Edits to a minibinder against a molybdopterin synthase subunit

The target is the molybdopterin synthase sulfur carrier subunit from Arabidopsis thaliana.

Target sequence: MDKEVTKIESDDTSSVEIKVLLFARARELTGVPDLTLKMPSGSTTQKCLDELVLKFPSLEEVRSCVVLALNEEYTTDSAIVQHRDELAIIPPISGG

Starting binder sequence: GYSLALVKEVRELIKSDSEKDRLRGGRLIAEGLKSGKLSDESAMNLMVMYMKLGREKILFRVMKEIEDPKVMAKFASDFVSALKKIMALQ

Predicted structure:
Amino acid sequence: MDKEVTKIESDDTSSVEIKVLLFARARELTGVPDLTLKMPSGSTTQKCLDELVLKFPSLEEVRSCVVLALNEEYTTDSAIVQHRDELAIIPPISGG
Amino acid sequence: GYSLALVKEVRELIKSDSEKDRLRGGRLIAEGLKSGKLSDESAMNLMVMYMKLGREKILFRVMKEIEDPKVMAKFASDFVSALKKIMALQ
């Protein structure tokens, strides 16, 4: 059965796409409420944040003080993102 | 001014076994911040209570509903303050 050849996710050897949700100061600094981010399979939340700062250098202002949530659960900078995950970037109001 | 009655109502809703009640409590926090009936400190403390009870997903759902940027800024800031307080307890 050819179905079993694809029981592992077909994109897990190349890239995953995640939805990044930008709240508060992060939304102001980027000008958008959300975006899609394509990352190598196996990327951590930290690598996703690093990539966001490369795309939007203004996010450097809040990078060190943001809270990250993955699929509406608090997470650390080392969690592995999966295809179609939602990564929320939540800085404090006085990110500086 | 600030409303103690609103704080008490939300505290009861946070503890409810009803998801509808818990969601209403989170919406009342946003409304209280918008109207000025809740201080940032009161909102943060209520959010700490959600987090201590493992019910913080309610706060994410409410945050996704907020369309007013000023309310979002207050809610998100108080959320971050609450989370930092919880993390500092460990």

All structures and binding outcomes here come from computation, and none has been measured.

What happens when the binder takes I to L at position 29, Y to F at position 50 and V to I at position 80? Predicted affinity is lower than for the starting design, which stays the baseline. These are conservative edits in helices 2, 3 and 5, but neither design is placed reliably on the target, so contacts cannot explain the difference.

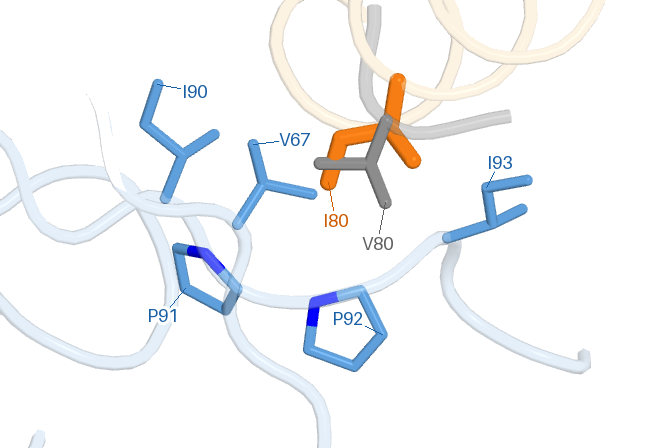
V to I at binder position 80, with the old side chain gray, the new one orange, and target residues V67, I90, P91, P92 and I93 blue. Dashes in these pictures mark polar contacts in a single prediction; a bond that most other predictions lack is treated as absent in the text.

How does a mutant fare with E to L at position 56, K to H at position 64 and A to F at position 76? It underperforms in silico. Helix 4 gives up two charged side chains and helix 5 gains a bulky ring, while the binding arrangement remains uncertain.

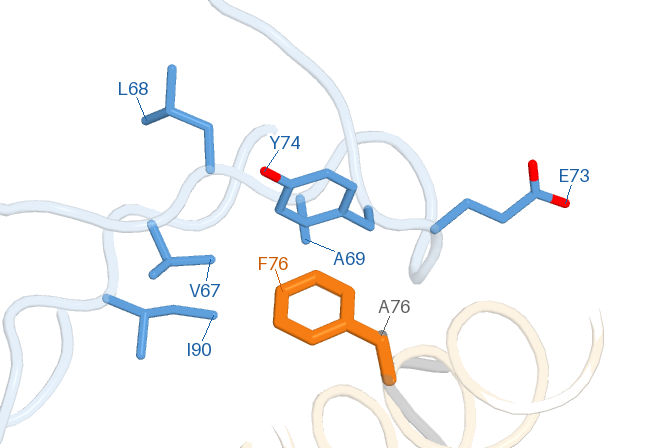
A to F at position 76, with the old binder overlaid on the new pose, near target V67, A69, Y74 and I90.

What about E to P at position 56 with A to S at positions 73 and 76? Computed binding goes down. Proline and serine generally suit helices less well than the residues they replace, which might matter here, though there is no dependable pose to inspect.

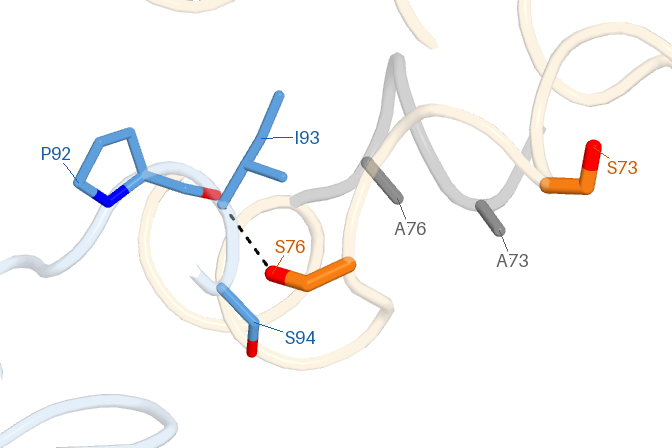
A to S at positions 73 and 76, old binder overlaid, with target P92, I93 and S94.

What follows from M to E at position 49, F to V at position 60 and A to K at position 73? The combination is computed to be unfavorable. It adds charges to helices 3 and 5 and removes a ring from helix 4, without settling the binder on the target.

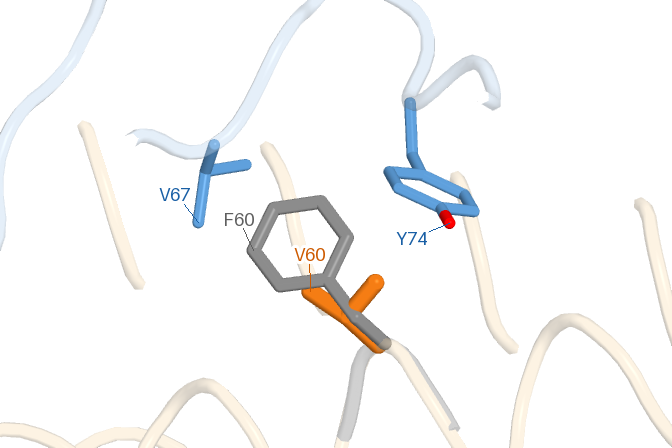
F to V at position 60, old binder overlaid, with target V67 and Y74.

How does binding respond to F to S at position 60, R to N at position 61 and M to F at position 72? These edits are expected to reduce affinity. Two neighbors in helix 4 become small, neutral and polar, and helix 5 gains an aromatic group, but their target partners cannot be assigned.

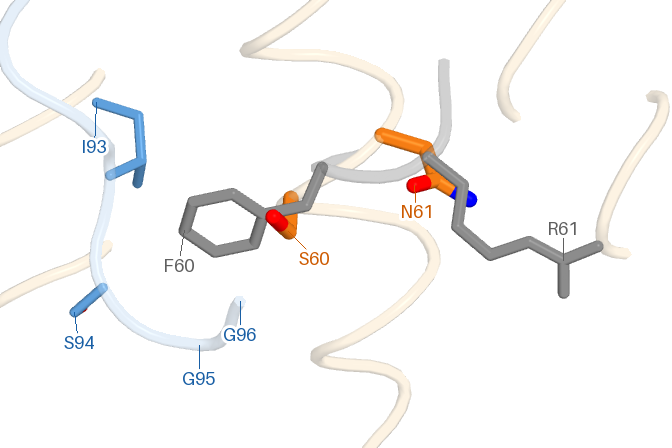
F to S at position 60 and R to N at position 61, old binder overlaid, with target I93, S94, G95 and G96.

What if helix 5 takes A to S at position 76, V to I at position 80 and S to E at position 81? Predicted affinity is lower. The helix becomes more polar and a little bulkier, and its placement is still too uncertain to suggest a cause.

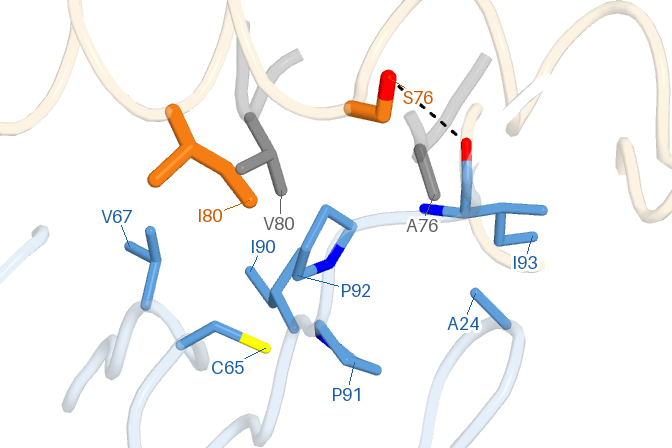
V to I at position 80 and A to S at position 76, with target residues including A24, V67, I90 and P92.

Where do M to A at position 51, E to F at position 56 and F to Y at position 79 lead? This mutant underperforms the starting design in silico. It shortens one side chain, trades an acid for a ring and adds a hydroxyl, with no trustworthy contacts to separate their effects.

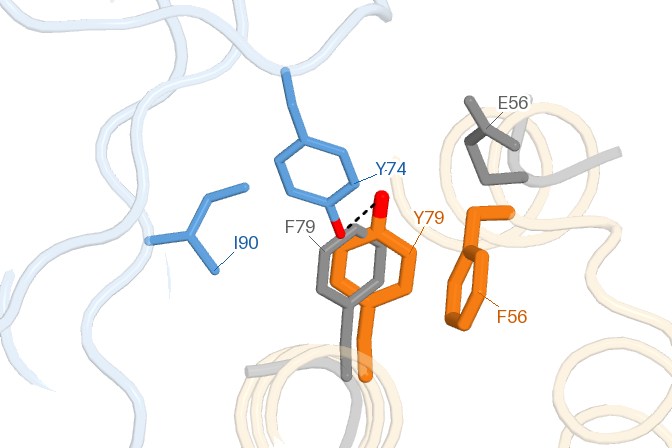
F to Y at position 79 and E to F at position 56, with target Y74 and I90.

What comes of M to W at positions 51 and 72 with E to L at position 56? Computed binding goes down, leaving the starting design as the baseline. Rigid tryptophans may be harder to accommodate than flexible methionines, but no reliable complex supports that inference.

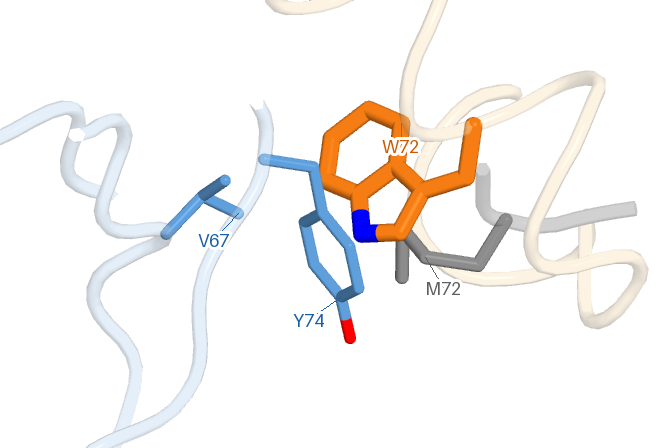
M to W at position 72, old binder overlaid, with target V67 and Y74.

How does the binder do with M to L at position 51, F to V at position 60 and F to Y at position 79? Predicted affinity is far higher, and this mutant becomes the baseline. A well-defined pose now appears: binder V60 in helix 4 rests against target E72, and binder Y79 in helix 5 lies against target I90, a nonpolar strand residue suited to a ring's face. Binder L51 in helix 3 has no consistent target contact.

No single edit can take the credit. V60 and Y79 each appear in an earlier mutant that fares worse, so their value may depend on the edits that accompany them.

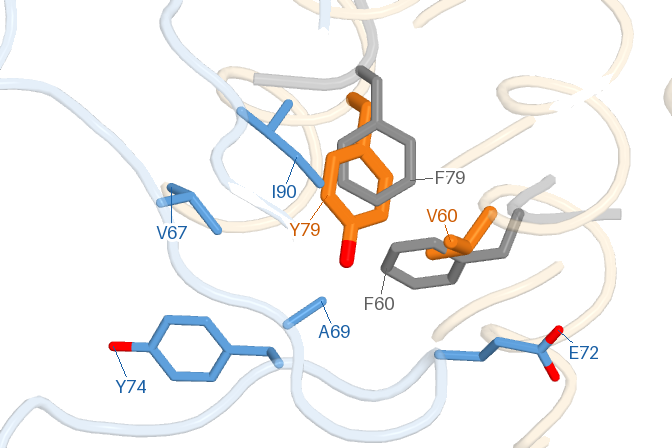
F to V at position 60 and F to Y at position 79, with target V67, A69, E72, Y74 and I90.

What is the effect of R to K at position 24, E to R at position 56 and V to I at position 80? Computed binding goes down sharply, and the defined pose is lost. In the baseline, binder E56 lies against target E73 and Y74 and hydrogen bonds to the Y74 backbone, while binder V80 meets target V67 and P92. A long arginine or an extra methyl group could crowd these sites. Binder R24, in helix 2, has no lasting target contact to lose.

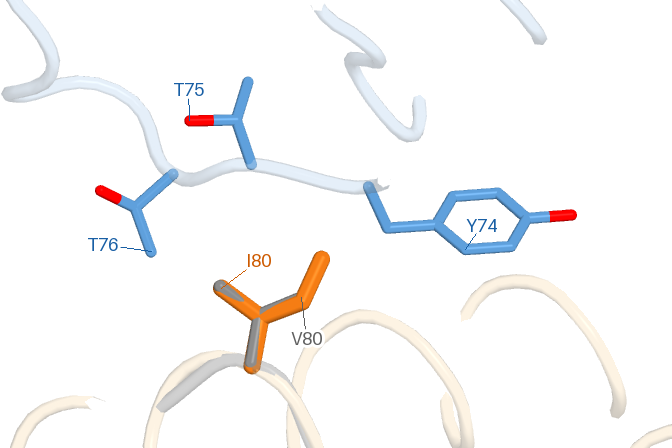
V to I at position 80, old binder overlaid, with target Y74, T75 and T76.

What results from E to L at position 56, V to F at position 80 and L to F at position 83? The set is computed to be strongly unfavorable, with no reliable placement. In the baseline, binder V80 and L83 both touch target V67, and L83 also meets target Y74. Phenylalanine keeps their nonpolar character, but two rings about a helical turn apart may be too large for this patch. Leucine also removes the polar side chain at binder position 56.

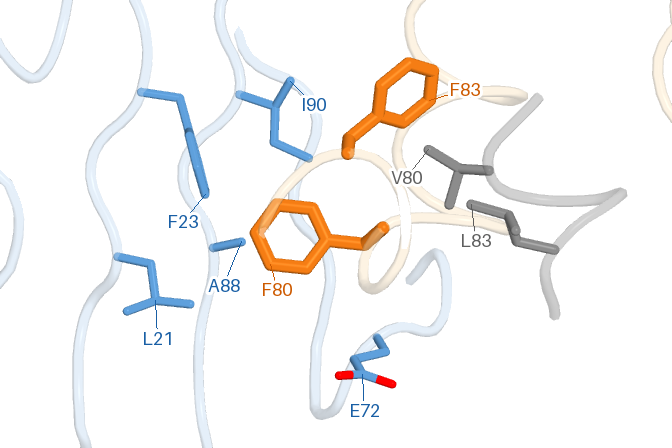
V to F at position 80 and L to F at position 83, old binder overlaid, with target L21, F23, E72, A88 and I90.

How do R to Y at position 61, I to E at position 66 and V to F at position 80 compare with the baseline? They are expected to reduce affinity greatly and are not kept. The pose becomes uncertain. Binder R61 forms a salt bridge with target E72 that neutral tyrosine cannot reproduce, and phenylalanine again enlarges the side chain facing target V67 and P92. Binder loop residue I66 only grazes target R27, and any attraction an acid might offer there fails to rescue the combination.

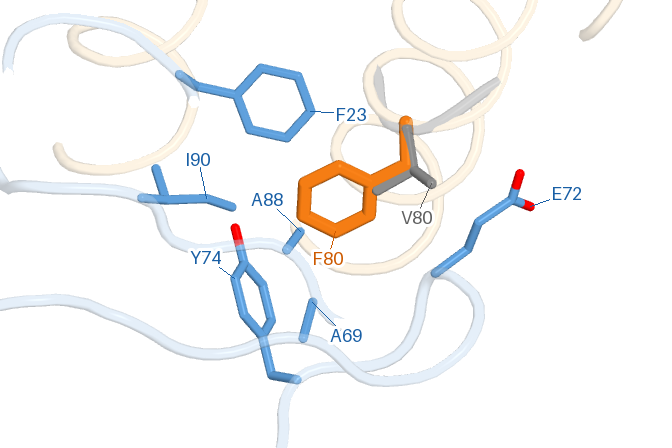
V to F at position 80, old binder overlaid, with target residues including F23, A69, Y74 and I90.

What happens with D to E at position 17, E to G at position 56 and K to V at position 74? This mutant outperforms the baseline in silico by a wide margin, and all three edits carry forward. Binder loop position 17 has no stable target contact either way, and binder position 74 just brushes target I93 before and after. Binder G56 gives up the glutamate's packing and hydrogen bond, making only a glancing contact with target E72. Binder K57 also loses its salt bridge to target E73.

These contacts do not explain the gain. Removing an acid near target E72 and E73 might ease repulsion, but mutants with L, P, F or R at binder position 56 remove it too and fare worse. Glycine's small size may matter, or the accompanying edits may be responsible.

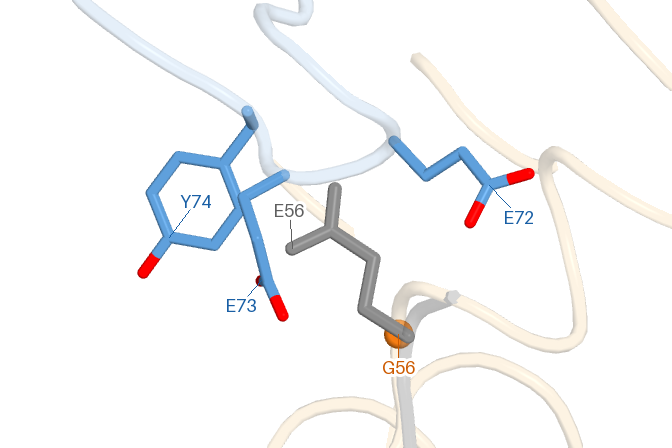
E to G at position 56, with target E72, E73 and Y74.

What does L to V at position 83 do by itself? Predicted affinity is slightly higher, and the edit joins the baseline. Valine keeps the leucine's contacts with target V67 and Y74, while binder V80 gains one with target P91. The shorter nonpolar side chain may let helix 5 sit a little more snugly.

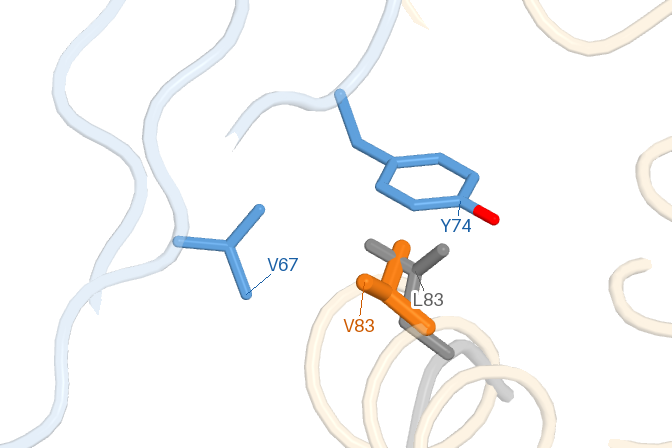
L to V at position 83, with target V67 and Y74.

This last mutant is the best overall, with a confidently modelled interface and far higher predicted affinity than the start. It carries E17, L51, G56, V60, V74, Y79 and V83.

Final binder sequence: GYSLALVKEVRELIKSESEKDRLRGGRLIAEGLKSGKLSDESAMNLMVMYLKLGRGKILVRVMKEIEDPKVMAVFASDYVSAVKKIMALQ

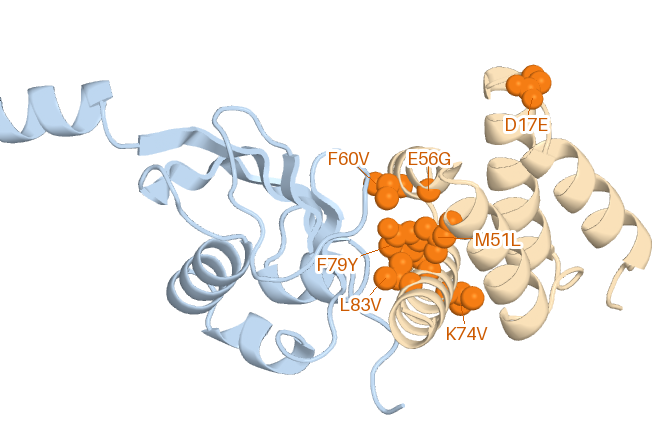
The whole final complex, with the target pale blue, the binder pale orange and the side chains that differ from the start shown as orange spheres.

The predictions favor a binder that covers the target's nonpolar surface and meets its acids with positive charge. In binder helix 5, compact V80 and V83 share target V67, with V80 reaching I90, P91 and P92, and aromatic Y79 also covers I90. Binder L51, V83 and M87 surround target Y74, while binder M63 and M72 meet target F23. Small binder residues A73 and S77 lie against target I93, the serine hydrogen bonding to its backbone.

In binder helix 4, K57 and V60 rest against target E72, R61 forms a salt bridge with it, and K64 pairs with both target E72 and E86. Most of these roles are read from the modelled complex, since only position 83 is tested alone. With that limit, the predictions favor keeping positions 61 and 64 basic and position 56 small, and avoiding side chains larger than valine at position 80 or a bulky ring at position 83.